Changing a minibinder against a cold-shock protein

A proline in a loop, with its rigid, nonpolar ring, is the most distinctive residue of the site studied on this cold-shock protein from Hyphomicrobiales. Around it lie hydrophobic residues from the strands, a short helix, and a second loop bearing charged side chains. The binder was a helical protein of 91 residues. Every structure and every effect on binding came from a predictive model, and none was measured.

Target sequence: MQPYSARAPAAVTPHGIFIQPDDGGADVFVHISAVERAGLRGLNDGQKIKYEIVQDRRSGKSSADNLSVD

Starting binder sequence: SKIKQLAMMLFFQVRLQASRMKKKGISLEEVVKEIKNSKNFKKIKKLSKKERKEVAKIMRENFKEVKKDIDKELALLVKELLKKVIKELLN

Predicted structure:
């Protein structure tokens, strides 16, 4: 279930990356643990990523998870 | 800055590859080879030596920041992989 797609990275931080949704919406944060869980070895500029949006119940903040690359 | 973004991209790649080493038992030598052949590494290799030293500095600083947030075994792998990658970058 990966209804969203984006280009990575828009920005890189010590804790994760921001990806730019293909639909033109605001950048979405991806924690590095989600990238690790997807088994990715690295990301290239403009890498297309499919993802799901998950919400942290404690903070209410949304982030990307369940990533895949085609 | 462009140098900072390139450094952060390579450091991110180092962290992901170290995770592969831990989870799948991929050798240090194999992972170094994959990183050296990557677009991220090749972009940085084309920079001046002064700029490549700045990349190395930024990556070392970020390792110090993140090592508190990852388990000890993974931190040791990131440290060893980063050491080898910096050696190749400055070579």
């Amino acid at each position: 279930m990966q209804p969203y797609s984006a280009r990575a990275p828009a920005a890189v931080t010590p804790h994760g990356i921001f990806i730019q949704p293909d639909d033109g919406g605001a950048d979405v944060f991806v924690h590095i643990s989600a990238v690790e869980r997807a088994g990715l070895r690295g990301l290239n500029d403009g890498q297309k990523i499919k993802y799901e949006i998950v919400q942290d119940r404690r903070s209410g903040k949304s982030s990307a998870d369940n990533l895949s690359v085609d | 800055s462009k140098i900072k973004q390139l450094a952060m991209m390579l450091f991110f790649q180092v962290r992901l590859q170290a995770s592969r080493m831990k989870k799948k038992g991929i050798s240090l030598e194999e992972v170094v080879k994959e990183i050296k052949n990557s677009k991220n590494f090749k972009k940085i290799k084309k920079l001046s030596k002064k700029e490549r030293k700045e990349v190395a500095k930024i990556m070392r600083e970020n390792f110090k920041e993140v090592k508190k947030d990852i388990d000890k075994e993974l931190a040791l792998l990131v440290k060893e992989l980063l050491k080898k990658v910096i050696k190749e970058l400055l070579n």

All changes were made in the binder. Each mutant was built from, and compared with, the working design, meaning the best one up to that point.

Mutant 1. Assuming the binder acquired p.Arg15Gln in helix 1, the complex was predicted to be more stable. Like the arginine, the glutamine hydrogen-bonded to the backbone of target Pro14 and lay against target Ile32, so this role apparently needed no positive charge. The gain may have arisen elsewhere: binder Lys23 formed a salt bridge with target Glu36, binder Asn62 reached target Pro14, and binder Asp69 hydrogen-bonded to target His15, although binder Leu16 left target Gly42. This mutant became the working design.

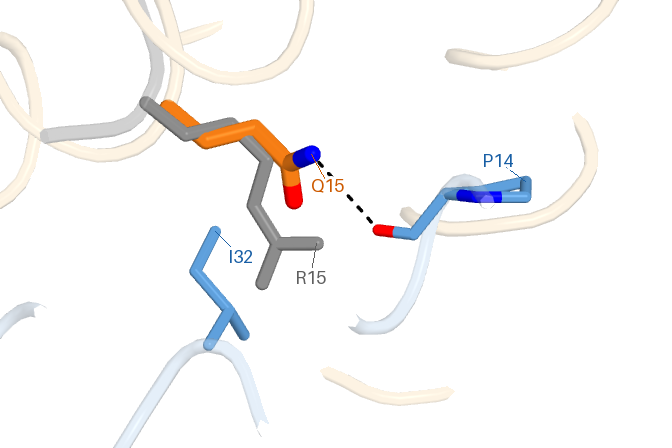
The p.Arg15Gln change beside target Pro14 and Ile32, with the old side chain in gray, the new one in orange and target residues in blue. These views use one predicted model apiece and draw its polar contacts as dashes; some don't hold up in repeat predictions, and the text doesn't count them.

Mutant 2. The predicted outcome for p.Phe12Ile in helix 1 with p.Asn62Leu in helix 4 was a large loss relative to the working design. Binder Phe12 had spread over target Val12, Gly16, Ile17, Ile32 and Val35, whereas the smaller isoleucine reached only Ile32. Binder Leu62 kept the contact with target Pro14, but binder Met8 lost it. Poorer coverage of the hydrophobic surface in this setting was a plausible cause, though the changes were not separated. Neither was kept.

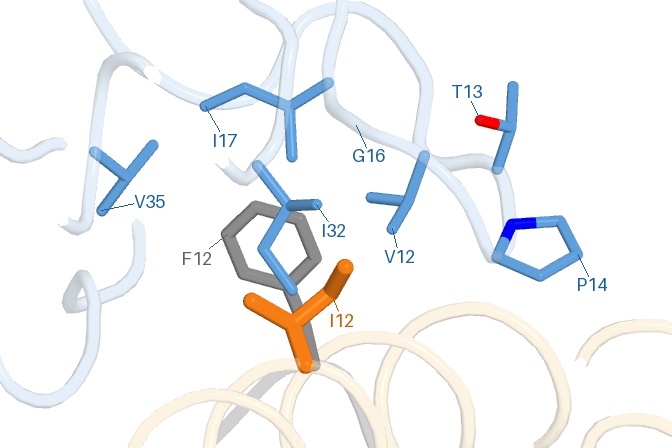
The p.Phe12Ile change with target Val12, Gly16, Ile17, Ile32 and Val35.

Mutant 3. Against the working design, p.Asn62Phe alone was predicted to make a poorer binder. The ring touched target Pro14, as the asparagine had, and reached nothing further. Binder Gln5 and Lys39 picked up target Pro9 and Asn44 respectively, but binder Phe12 lost target Val12 and binder Ser19 lost target Glu36. The added bulk seemed to have shifted the interface without itself covering more of the target. The change was set aside.

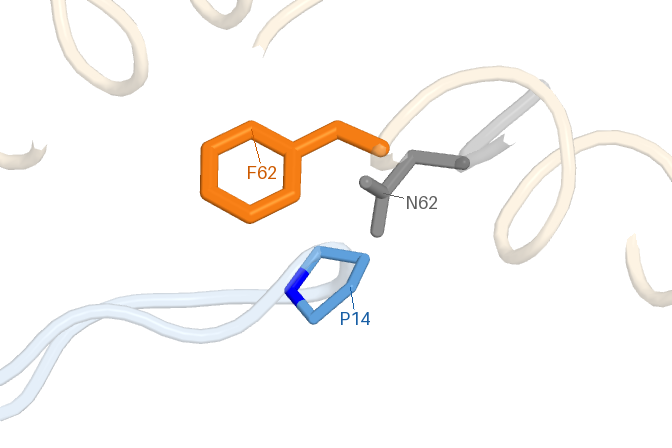
The p.Asn62Phe change beside target Pro14.

Mutant 4. Carrying p.Lys23Leu in helix 1 and p.Glu65Asp in helix 4, the binder was expected to be no different in strength from the working design. Leucine could not maintain the salt bridge to target Glu36, and the shorter aspartate gave up a faint contact with target His15. That bridge thus appeared to be worth little, as is common when water competes for the charges. The working design stood.

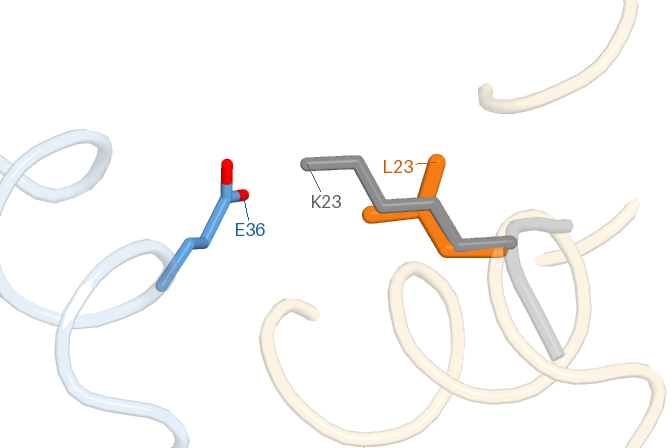
The p.Lys23Leu change beside target Glu36.

Mutant 5. With p.Met8Ala in helix 1 and p.Asn62Leu in place, modelled binding was weaker than for the working design. Binder Met8 had covered target Val12, Thr13 and Pro14; alanine merely grazed target Pro9 and Val12, and binder Leu62 made no lasting contact. Other helix 1 residues found new partners, including binder Phe11 at target Val12, but neither changed residue covered the stretch that methionine had vacated, which may explain the loss. Both changes were dropped.

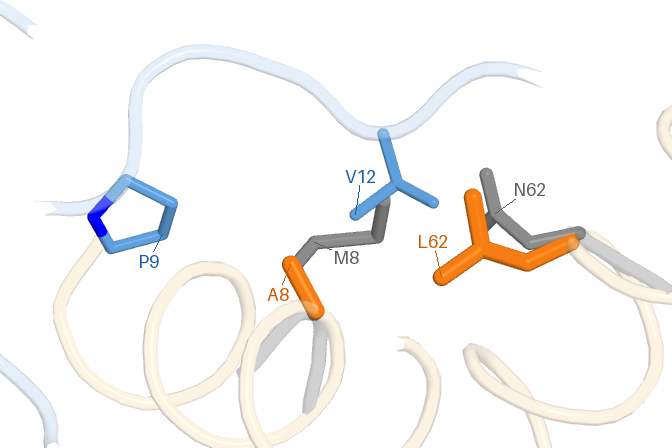
The p.Met8Ala and p.Asn62Leu changes with target Pro9 and Val12, the old binder overlaid on the new pose.

Mutant 6. Per the model, p.Met8Gly with p.Asn62Phe probably raised affinity by a large margin. Glycine only brushed target Val12, while binder Phe62 now lay across target Val12, Thr13 and Pro14, the very stretch that methionine had held. In helix 1, binder Lys2 gained a salt bridge to target Asp45, and binder Lys4 and Gln5 met target Val12 and Pro9 respectively. Because Phe62 alone had fared worse in mutant 3, the likely explanation was that removing the methionine side chain made room for the ring. Glycine was never tried alone. The pair entered the working design.

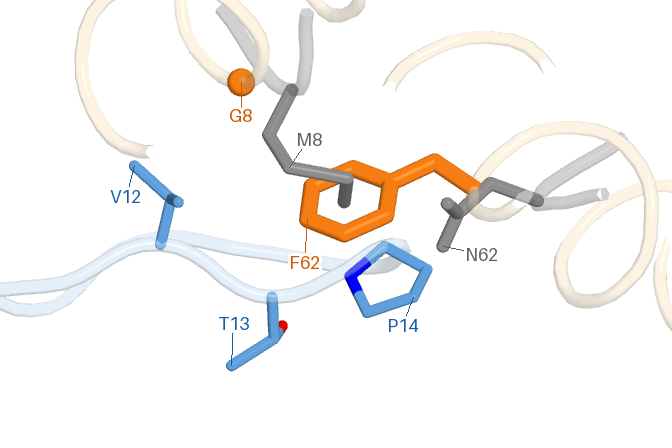
The p.Asn62Phe and p.Met8Gly changes with target Val12, Thr13 and Pro14.

Mutant 7. Once the binder acquired p.Leu6Asn and p.Phe12Trp, both in helix 1, the computed complex was much less stable. Asparagine lost the contact that leucine had made with target Asp45. Tryptophan kept target Gly16, Ile17 and Ile32 and exchanged His15 for Val35 and Leu43. Meanwhile, binder Asn40 in helix 3 let go of target Asn44 and the backbone of Asp45, and binder Lys4 left target Val12. The large indole may have pushed the partners out of register, but the change at position 6 could also have been responsible. Neither was retained.

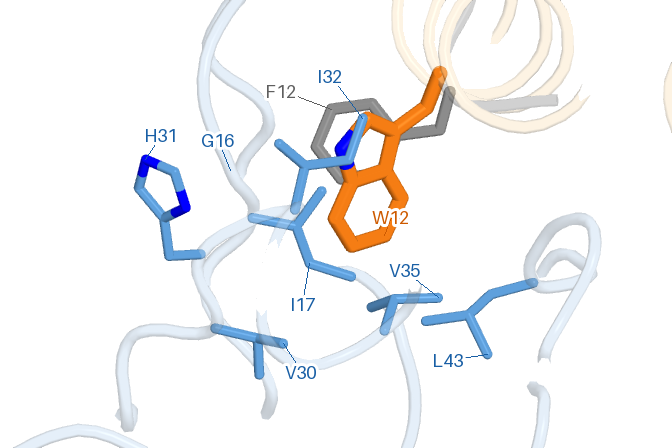
The p.Phe12Trp change with target Gly16, Ile17, Ile32, Val35 and Leu43.

Mutant 8. For p.Gln5Glu in helix 1 with p.Phe12Ile, the predicted outcome was a gain over the working design. Isoleucine gave up target His15 but held Gly16, Ile17 and Ile32, more than it had reached in mutant 2, and binder Met9 regained target Asn44. The Gly8 and Phe62 background may have allowed a compact side chain to sit closer. Binder Glu5 stayed on target Pro9, but lost a hydrogen bond to the backbone of target Ala10 and brought a like charge near target Asp45, so its contacts did not explain the gain. Neither change could be credited alone, and both were carried forward.

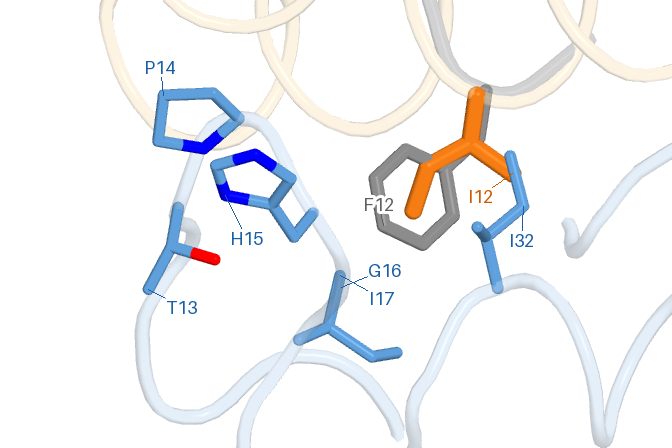
The p.Phe12Ile change with target His15, Gly16, Ile17 and Ile32.

Mutant 9. Against the working design, p.Leu6Tyr with p.Ile12Met was predicted to leave binding essentially unchanged. Tyrosine rested against target Asp45 as leucine had. Methionine kept target Ile17 and Ile32 and traded Gly16 for Val35 and Leu43, suggesting that a flexible nonpolar chain could serve this patch about as well as a branched one. The changes were not adopted.

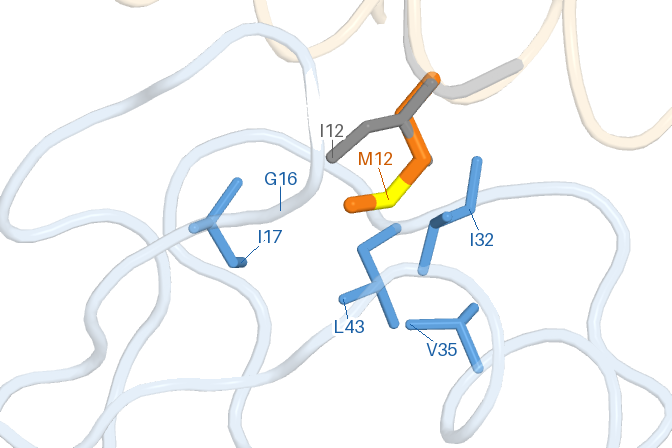
The p.Ile12Met change with target Gly16, Ile17, Ile32, Val35 and Leu43.

Mutant 10. Carrying p.Met9Phe in helix 1 and p.Glu34Asp in helix 2, the binder was expected to be far weaker than the working design. Aspartate preserved the salt bridge with target Arg41. Binder Met9 had lain among target Pro9, Ile17, Leu43 and Asn44; the ring lost Ile17 and reached Ala8 and Asp45 instead. Binder Lys4, Leu6 and Asn40 lost their respective contacts with target Val12, Asp45 and Asn44. A rigid ring may have fitted poorly where methionine could bend. Both changes were discarded.

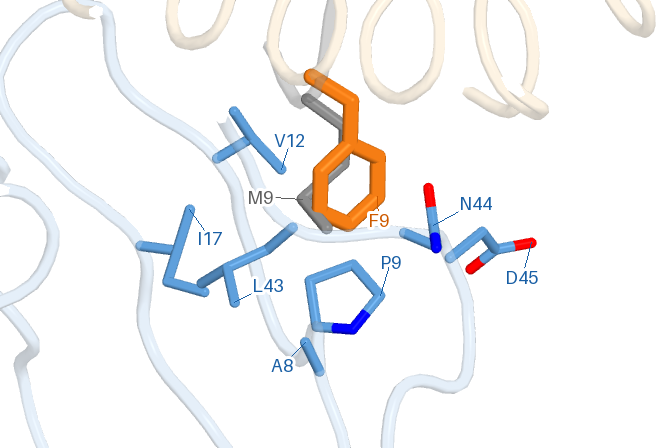
The p.Met9Phe change with target Ala8, Pro9, Ile17, Leu43, Asn44 and Asp45.

Mutant 11. With p.Met9Phe and p.Phe62Leu in place, modelled binding was far weaker than for the working design. Binder Phe9 kept target Ile17 this time and added Ala8, Val12 and Asp45, but lost Asn44. Binder Leu62 touched only target Pro14, giving up Val12 and Thr13. Binder Lys4 and Asn40 lost the same contacts as in mutant 10. The repeated loss cast suspicion on Phe9, although it was never isolated and the smaller residue at position 62 may have contributed. The working design was kept.

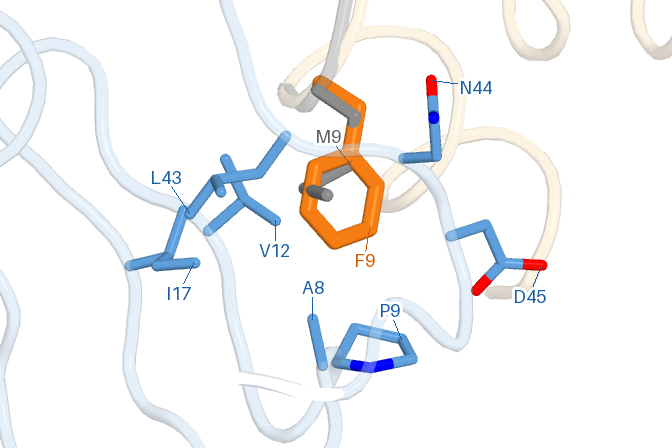
The p.Met9Phe change with target Pro9, Val12, Ile17, Leu43, Asn44 and Asp45.

Mutant 12. Per the model, p.Ser19Asn in helix 1 probably did not alter affinity. Serine had hydrogen-bonded to target Glu36, which asparagine only skimmed. As in mutant 4, a polar link to this glutamate appeared dispensable. Serine was retained.

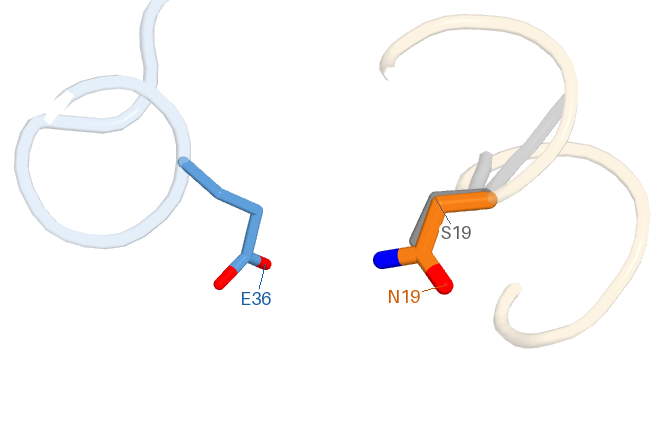
The p.Ser19Asn change beside target Glu36.

Mutant 13. Assuming the binder acquired p.Phe11His in helix 1 and p.Glu65Asp, the complex was predicted to be about as stable as before. Histidine, like phenylalanine, made only glancing contact with target Pro14. Aspartate stayed against that proline and added a hydrogen bond to target His15, with no evident net benefit. Neither change was taken up.

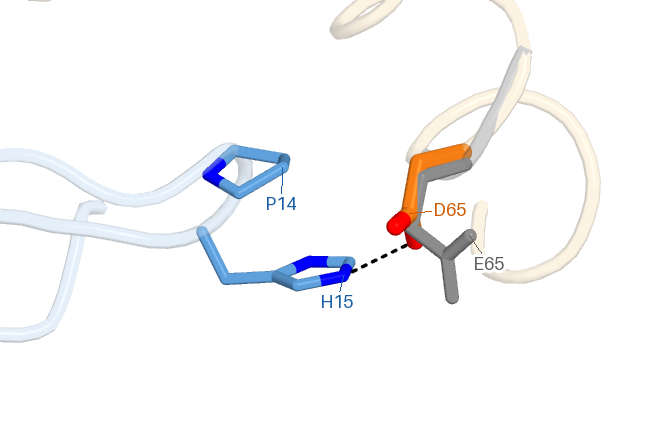
The p.Glu65Asp change with target Pro14 and His15.

Mutant 14. The computed outcome for p.Glu65Tyr, compared with the working design, was neither gain nor loss. Tyrosine lay against target Pro14 just as glutamate had. Aromatic rings often stack well on proline, but with binder Phe62 and Val66 already there, another ring may have had little to add. Glutamate stayed.

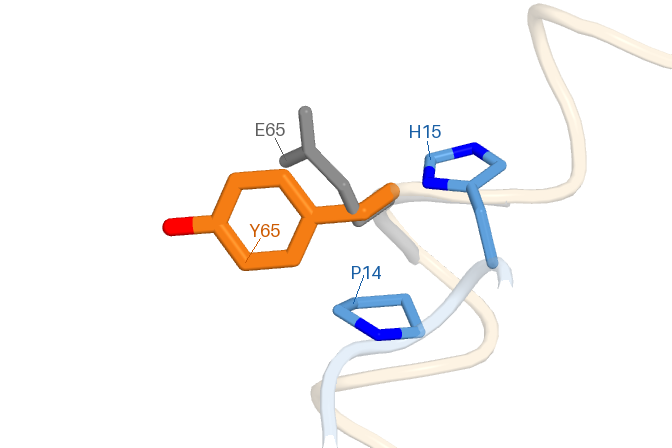
The p.Glu65Tyr change with target Pro14 and His15.

Mutant 15. Against the working design, p.Phe11Tyr was predicted to give an equivalent binder. Either ring only grazed target Pro14, consistent with a peripheral position. Binder Ile12 lost target Gly16, and binder Gln15 lost its hydrogen bond to the target Pro14 backbone, without apparent cost. The change was not carried forward.

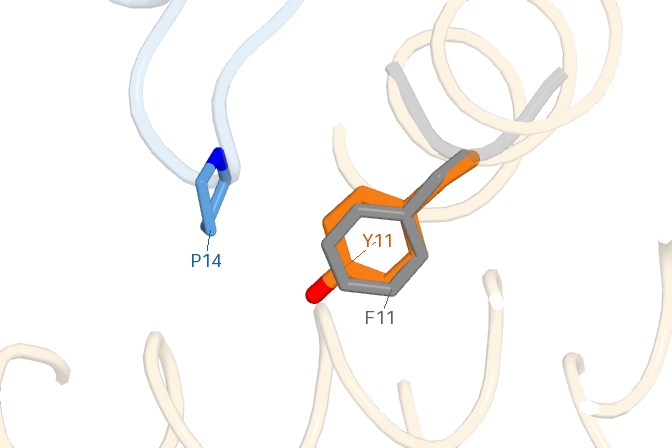
The p.Phe11Tyr change beside target Pro14.

Mutant 16. Carrying p.Glu5Asn and p.Glu65Arg, the binder was expected to be about as strong as the working design. Asparagine kept the contact with target Pro9 and removed the like charge near target Asp45, but binder Lys2 lost its salt bridge to that aspartate, so the effects may have cancelled. Arginine still touched target Pro14 despite the reversed charge. The working design remained.

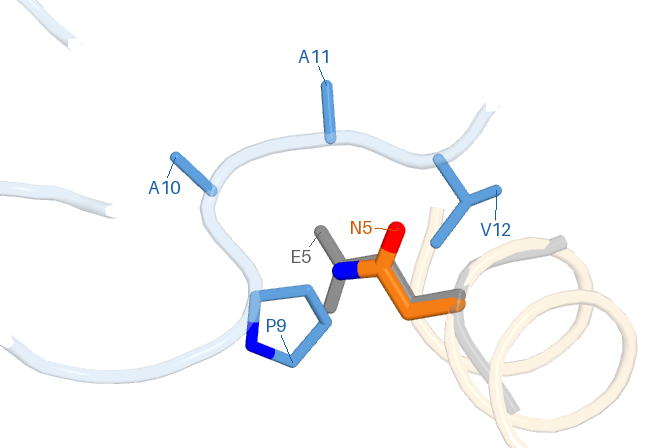
The p.Glu5Asn change with target Pro9, Ala10 and Val12.

Mutant 17. With p.Lys4Arg in place in helix 1, modelled binding was about the same as for the working design. Lysine had leaned on target Val12, whereas arginine touched it only lightly. The charge was conserved, and the looser contact seemed to matter little. Lysine was kept.

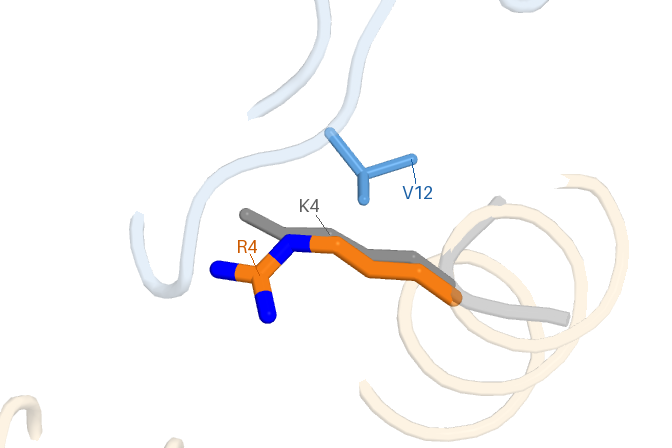
The p.Lys4Arg change beside target Val12.

The best design overall was mutant 8, which carried p.Gln5Glu, p.Met8Gly, p.Phe12Ile, p.Arg15Gln and p.Asn62Phe. It was predicted to bind far better than the starting design, and its interface was modelled with confidence.

Final binder sequence: SKIKELAGMLFIQVQLQASRMKKKGISLEEVVKEIKNSKNFKKIKKLSKKERKEVAKIMREFFKEVKKDIDKELALLVKELLKKVIKELLN

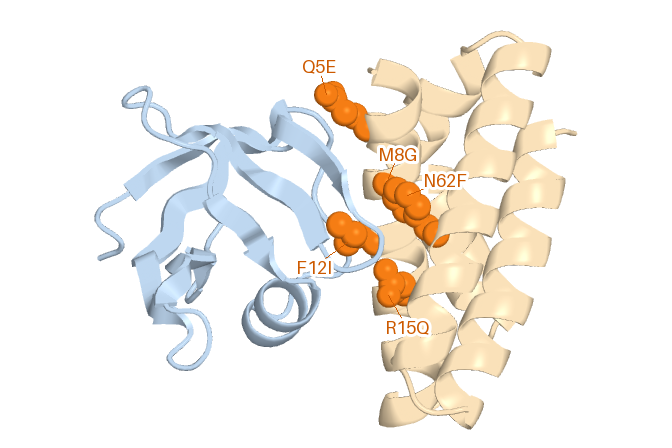
The whole final complex, with the target in pale blue, the binder in pale orange and the side chains that differ from the start as orange spheres.

For this target, the predictions favored well-fitted nonpolar contact. Target Val12, Thr13 and Pro14 were best covered by phenylalanine at binder position 62, provided that glycine replaced methionine at position 8. In that background, target Ile17 and Ile32 suited a medium-sized hydrophobic residue at binder position 12, either isoleucine or methionine. Flexible methionine was favored at binder position 9, between target Pro9, Ile17 and Leu43, and neutral glutamine was preferred to arginine at position 15. Binder Leu16 against the target helix and binder Asn40, bonded to the backbone of target Leu43 and Asp45, also formed part of the interface but were never varied.

The predictions were largely indifferent to the changes tried at binder positions 4, 11, 19, 23 and 65, and to the loss of either polar link to target Glu36. They disfavored Phe62 alongside Met8, and every mutant with Phe9, Leu62, or Trp12 with Asn6, although these last were seen only in combinations. Above all, they favored choosing binder positions 8, 12 and 62 together, since a side chain's value appeared to depend on the room its neighbors left.